# Designing a minibinder for a putative pre-16S rRNA nuclease

The starting design is an 85-residue helical minibinder that meets its target, a bacterial putative pre-16S rRNA nuclease, through its first and third helices and a loop.

Target sequence: MYRLKEERTLAIDFGSKRIGIAITDPLNMFAYPLTTLSNDSTFIEKFKKILTEYSVVRIIVGMPYKESGEESVTGKVVLEFVENLKKQVTLEIILADERYSSEIAKQRIIESVPSKKKRRDKSLLDKNAAAVILEDYLRSNCS

Starting binder: SEEYERLKDEALERYKRIFAERDLFPIFPGMDEQLEFVLRILERIYEFGERSGEDTSFIRKFIRGLRKLLREVRREMEEERRRRQ

Predicted starting complex, target first:
Amino acid sequence: MYRLKEERTLAIDFGSKRIGIAITDPLNMFAYPLTTLSNDSTFIEKFKKILTEYSVVRIIVGMPYKESGEESVTGKVVLEFVENLKKQVTLEIILADERYSSEIAKQRIIESVPSKKKRRDKSLLDKNAAAVILEDYLRSNCS
Amino acid sequence: SEEYERLKDEALERYKRIFAERDLFPIFPGMDEQLEFVLRILERIYEFGERSGEDTSFIRKFIRGLRKLLREVRREMEEERRRRQ
Repeated sequence: MYRLKEERTLAIDFGSKRIGIAITDPLNMFAYPLTTLSNDSTFIEKFKKILTEYSVVRIIVGMPYKESGEESVTGKVVLEFVENLKKQVTLEIILADERYSSEIAKQRIIESVPSKKKRRDKSLLDKNAAAVILEDYLRSNCS
Repeated sequence: SEEYERLKDEALERYKRIFAERDLFPIFPGMDEQLEFVLRILERIYEFGERSGEDTSFIRKFIRGLRKLLREVRREMEEERRRRQ
């Protein structure tokens, strides 16, 4: 119902099973983990709803360079995802370096989440990794 | 100058917390009051910075953006109230 005119930036941490999402505040000063979506046929409709609800005008997609092998997604798979996303949305899509975002997100979860069980929640990791990607973008582009 | 930077950091942290626990919508009840509180703090920091010879350009931009945001939030809340009548 409520709709702000303030334009938001959104970041994606793409994975084979889950897609982490983060978004800026209305003044584009801070990045917040928003949600984690399943990487399946339901993704695109849920994603478009988010784009509308938050007046998103720019999408940042993390580009994994070979840092971790176990849960990493190759750059080719990310590029394919981006190409398919471009067919569904008209927003600007920017690739950003995510080499360290997952490690930083893990450290933040350890420092901020006292429950060992909750710290192992992979959805929490994914959306926090997206927030790290978005923070890095904001630091580089908000001077 | 140390006091100015501390006050600025505190205001930024208060603003950051407004959005930290959002679950459903980009606008929520009481958002206008929380934004106004931060705006009032920023205005006092601006006056302090001007008197102290600080570079207040960041605070000025923040105040301008926050005033615009607050107007939009209030407009949307008022429109919602009218629809319920």

On the binder's first helix, L12, Y15, K16 and F19 cover parts of the target between D25 and Y32. The binder's loop reaches target Y2, L4 and Y54, while its third helix lies along target L27, M29 and the N-terminal segment. All structures here are modeled, so every binding effect is a prediction, not a measurement.

## Trial 1

Is the F25V version a better binder than the starting design? Yes, it is predicted to be better. Either side chain at this loop position only grazes target Y54, and binder I27 and E80 lose touch with target Y2, so the contacts do not explain the gain. F25V is carried forward into the running best.

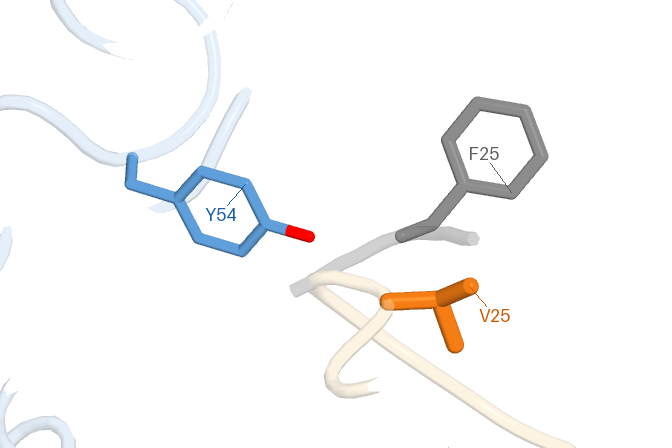
F25V beside target Y54, with the old side chain gray, the new one orange and target residues blue. Here and below, any dashes link polar atoms that lie close in one sampled model; the description keeps to bonds found in a majority of the models.

## Trial 2

What happens to binding with I27V? It is predicted to stay roughly unchanged. Valine is one carbon smaller but still rests against target L4, so the extra carbon in this binder loop seems dispensable. The running best keeps I27.

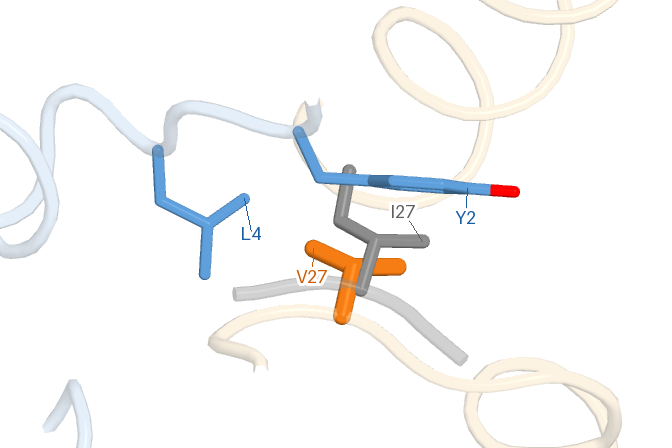
I27V with target Y2 and L4.

## Trial 3

If L66G were made, would binding suffer? Yes, severely, in the prediction. The third-helix leucine only brushes target L27, yet with glycine no reliable binding position emerges. Glycine removes hydrophobic bulk and favors helices poorly, so the damage may be to the binder's own structure. L66 stays.

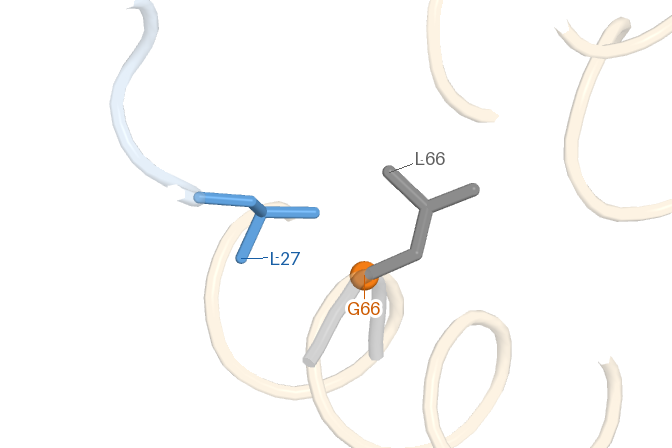
L66G with target L27.

## Trial 4

Does Y15K/P26V make a better binder than the running best? No, it is predicted to be far poorer. Binder Y15 hydrogen-bonds to target D25 and lies against L27, M29 and F30, while binder P26 meets target E53 and Y54. The variant cannot be placed with confidence. Lysine may be a poor substitute for a ring on that greasy surface, but either change could be responsible. Both are dropped.

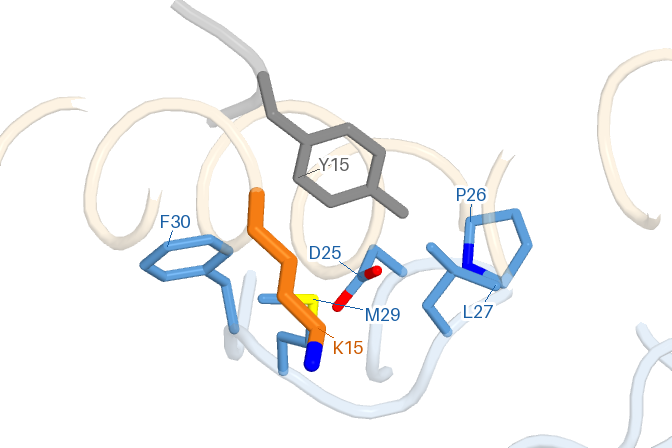
Y15K, laid onto the earlier design's pose, with target D25, P26, L27, M29 and F30.

## Trial 5

What does F19L/E79Y do to binding? Predicted binding gets much weaker. Binder F19 sits against target D25, P26 and Y32, whereas binder E79, on the third helix, has no lasting partner. The variant has no dependable pose. Losing the ring is the likelier cause, though this pair cannot establish that. Neither change is kept.

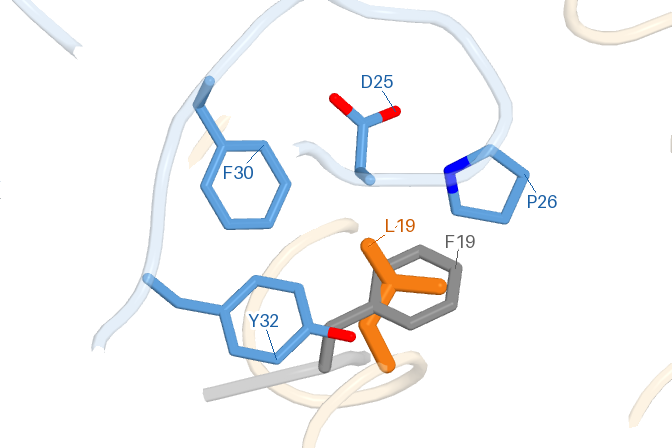
F19L with target D25, P26, F30 and Y32.

## Trial 6

Would binding suffer with K68Y? Yes, it is expected to. The third-helix lysine skims target E6, and tyrosine presses against it more fully. Binder I27 and E80 regain target Y2 and binder V73 reaches target L4, while binder F58 leaves target M29. The contacts offer no clear cause, and added contact need not mean better predicted binding. K68 remains.

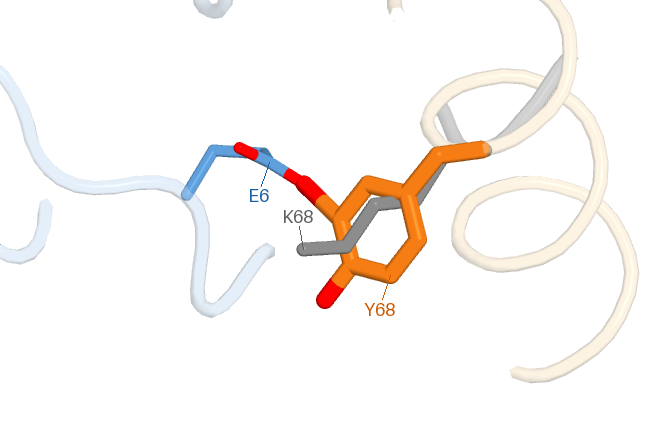
K68Y with target E6.

## Trial 7

Is the F58V version better than the running best? No, it is a poorer binder in the model. The third-helix phenylalanine reaches target M29, whereas valine holds no steady contact. Methionine's sulfur pairs well with aromatic rings, and valine is probably too short, besides being less suited to a helix. F58 is retained.

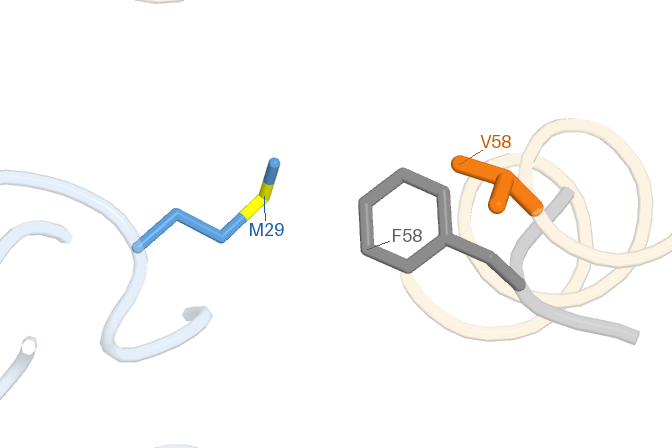
F58V with target M29.

## Trial 8

What happens to binding with L12I/E76D? The prediction is roughly unchanged. On the first helix, isoleucine preserves leucine's contact with target F30. On the third, the shorter aspartate only just reaches target R3, which glutamate lay against.

The binder also shifts. Its D23 and I27 gain backbone hydrogen bonds to target Y54 and Y2 respectively, while its F19 leaves target D25 and its L24 leaves target L34. These gains and losses may cancel. The running best stands.

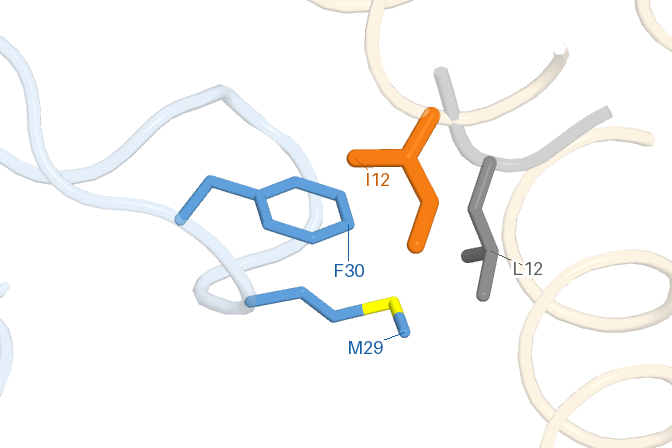
L12I with target M29 and F30.

## Trial 9

If F19I were made, would binding suffer? Yes, the predicted loss is large. The first-helix ring lay against target D25, P26 and Y32, and with isoleucine the binder finds no convincing position. Hydrophobicity alone seems insufficient, perhaps because proline and tyrosine fit best against a flat aromatic face. F19 stays.

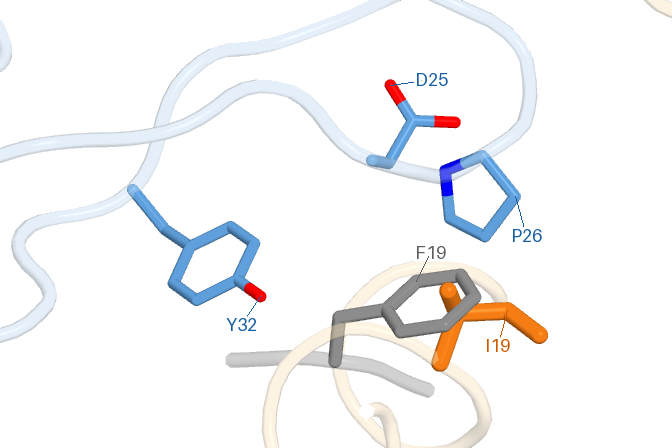
F19I with target D25, P26 and Y32.

## Trial 10

Does F62H give a better binder than the running best? No, it is predicted to be much poorer. This third-helix phenylalanine covers target L27 and M29, and the histidine variant has no reliable pose. A smaller, polar ring probably suits these nonpolar partners badly. The change is discarded.

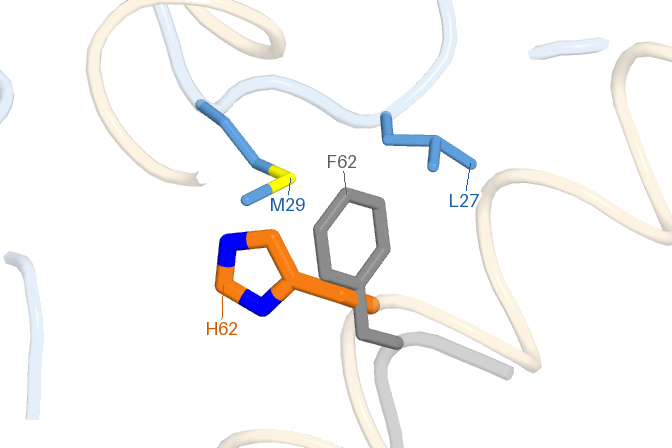
F62H, laid onto the earlier design's pose, with target L27 and M29.

## Trial 11

How does binding respond to Y15W/K68H? It gets far weaker in the model, and the binder sits differently. Tryptophan keeps tyrosine's hydrogen bond to target D25 and its contact with L27, but gives up M29 and F30. Histidine loses lysine's light touch on target E6. The larger ring may fit poorly, although the two changes cannot be separated. Neither is adopted.

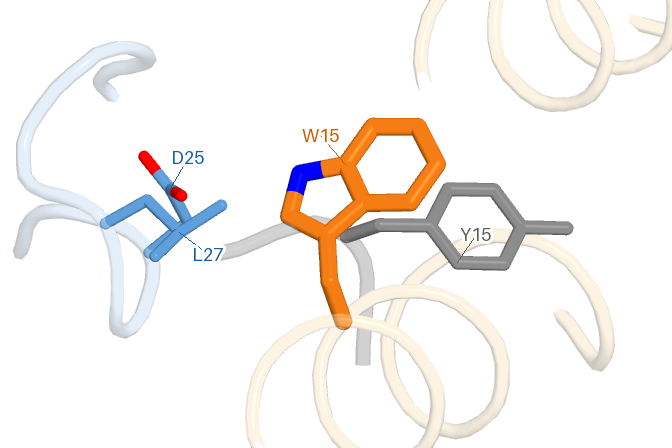
Y15W with target D25 and L27, the old binder laid onto the new pose.

## Trial 12

Would binding suffer with F19L alone? Yes, a steep decline is predicted. With leucine replacing the ring against target D25, P26 and Y32, the binder again cannot be placed reliably. F19L is therefore enough to account for trial 5, and together with F19I it suggests that this site needs phenylalanine's shape. F19 is kept.

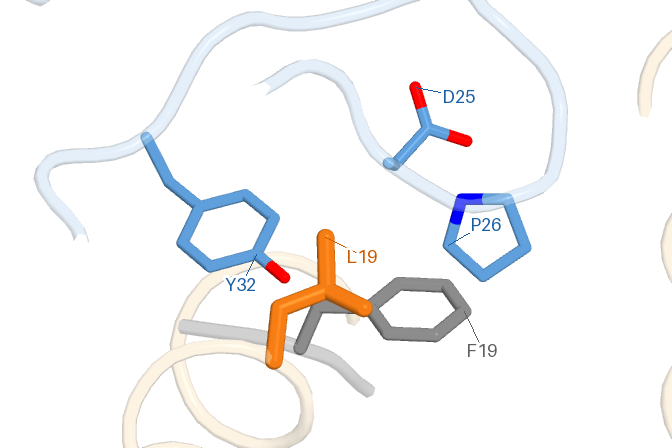
F19L with target D25, P26 and Y32.

## Trial 13

Is the K68N version better than the running best? No, they are predicted to be on par. Asparagine gives up the faint contact with target E6, so lysine's charge apparently adds little. Binder F58 also leaves target M29, which suggests that this loss alone does not explain the K68Y result. The running best is unchanged.

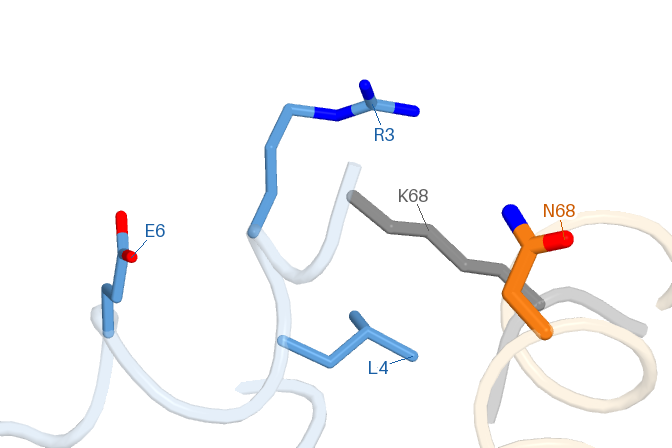
K68N with target R3, L4 and E6.

## Trial 14

What happens with F62Y/E79Q? Predicted binding gets weaker. Tyrosine still covers target L27 and M29, and neither residue at binder position 79 has a steady partner. However, binder L12 loses target F30 and binder F58 loses target M29. A hydroxyl may be unwelcome on this nonpolar patch, consistent with F62H, but it is not tested alone. Both changes are set aside.

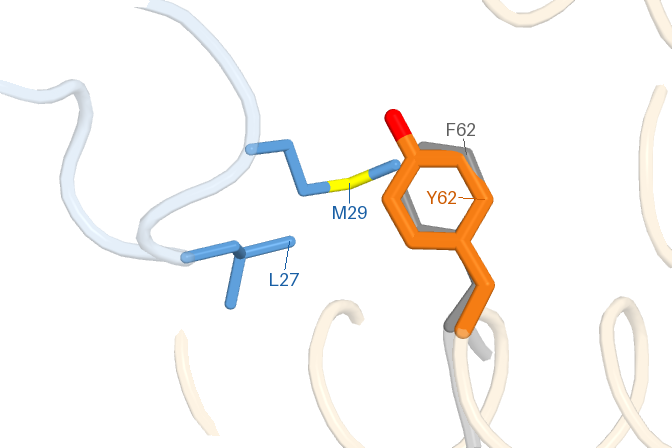
F62Y with target L27 and M29.

## Trial 15

If L69H were made, would binding suffer? Yes, it is expected to suffer badly. The third-helix leucine nestles among target L4, P26 and L27, and histidine leaves the binding position uncertain. Burying a polar ring among these hydrophobic residues is probably costly. L69 remains.

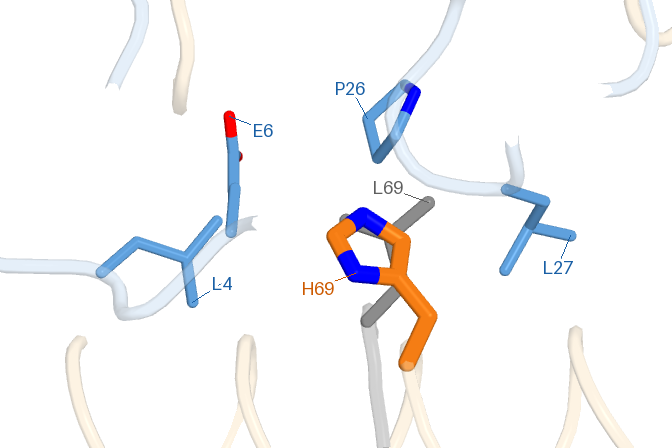
L69H with target L4, E6, P26 and L27.

## Trial 16

Is the K16R version better than the running best? Yes, it is the better binder in the prediction. Like lysine, arginine on the first helix lies against target F30 and Y32 and retains a backbone hydrogen bond with Y32. Elsewhere, binder L24 reaches target T35, and binder E80 hydrogen-bonds to the backbone of target M1. Arginine's flat guanidinium group may suit the aromatic rings better, though its partners are unchanged. K16R joins F25V in the running best.

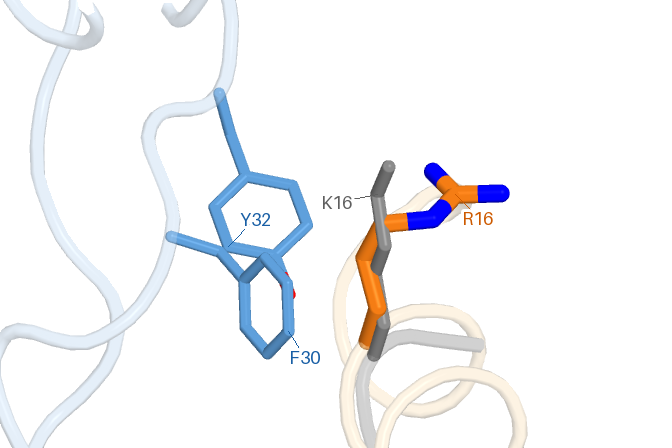
K16R with target F30 and Y32.

## Trial 17

What does P26Q/E72R do to binding? It is predicted to improve. In the binder's loop, proline met target E53 and Y54, whereas glutamine meets M1. On the third helix, glutamate only skimmed target L4, K5 and E6, whereas arginine forms a salt bridge with E6.

Binder L24 trades target L34 and T35 for I23, Y32 and a backbone hydrogen bond to R8, while binder V25 loses a backbone hydrogen bond to target Y54. The charge pairing or the rearranged loop could explain the gain, so neither change earns sole credit. Both are carried forward.

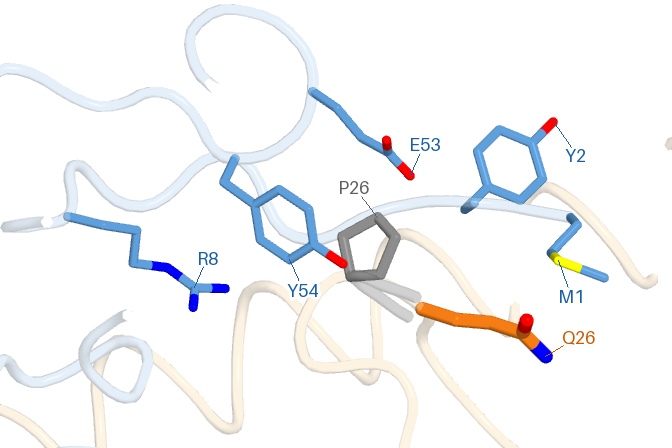
P26Q with target M1, Y2, R8, E53 and Y54.

## Trial 18

Would binding suffer with E80T? No, it is predicted to hold steady. Threonine lies against target Y2 as glutamate does, and binder K61 gains a hydrogen bond to the backbone of target S143. This end of the third helix apparently does not need the negative charge. The running best keeps E80.

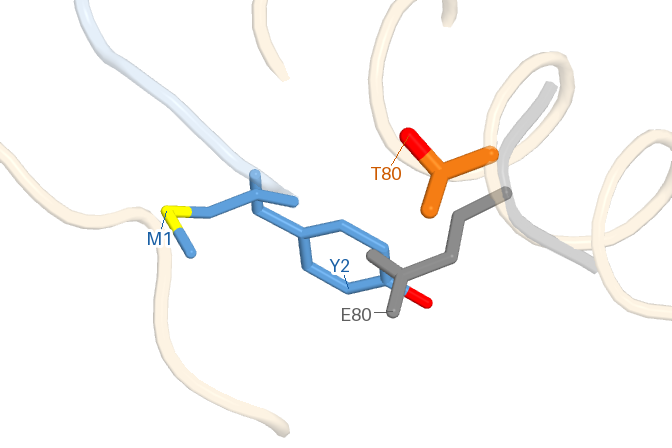
E80T with target M1 and Y2.

## The resulting design

The overall best carries K16R/F25V/P26Q/E72R. It has a confidently modeled interface and is predicted to bind far better than the starting design.

Final binder: SEEYERLKDEALERYRRIFAERDLVQIFPGMDEQLEFVLRILERIYEFGERSGEDTSFIRKFIRGLRKLLRRVRREMEEERRRRQ

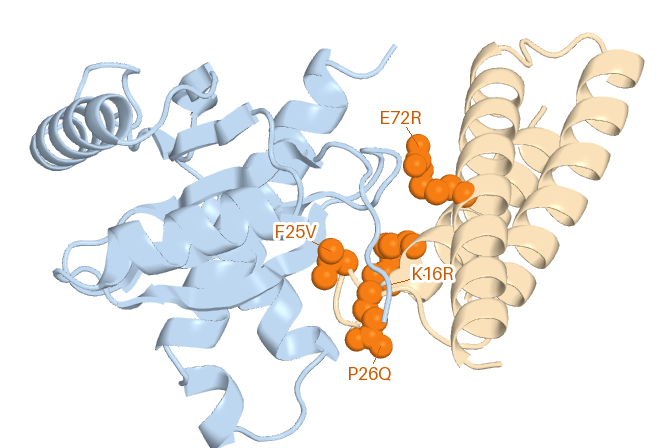
The whole final complex, with the target pale blue, the binder pale orange and side chains that differ from the start as orange spheres.

## What this target wants

The predictions favor a close hydrophobic fit over the target's D25 to Y32 stretch. On the binder's first helix, that means phenylalanine at 19 against target P26 and Y32, and arginine at 16 against target F30 and Y32. Tyrosine at 15, bonded to target D25, looks worth keeping, though it is only replaced alongside other changes. On the third helix, they favor phenylalanine at 58 and 62 and leucine at 66 and 69, which together cover target L4, P26, L27 and M29.

In the binder's loop, valine is preferred to phenylalanine at 25, and the final model has binder L24, V25 and I27 making backbone hydrogen bonds with target R8, L4 and Y2, respectively. Glutamine at binder 26 and arginine at 72, opposite target E6, are favored as a pair. Binder positions 12, 27, 76 and 80 appear to tolerate modest changes.

The predictions argue against leucine or isoleucine at binder 19, histidine at 62 or 69, valine at 58, glycine at 66 and tyrosine at 68.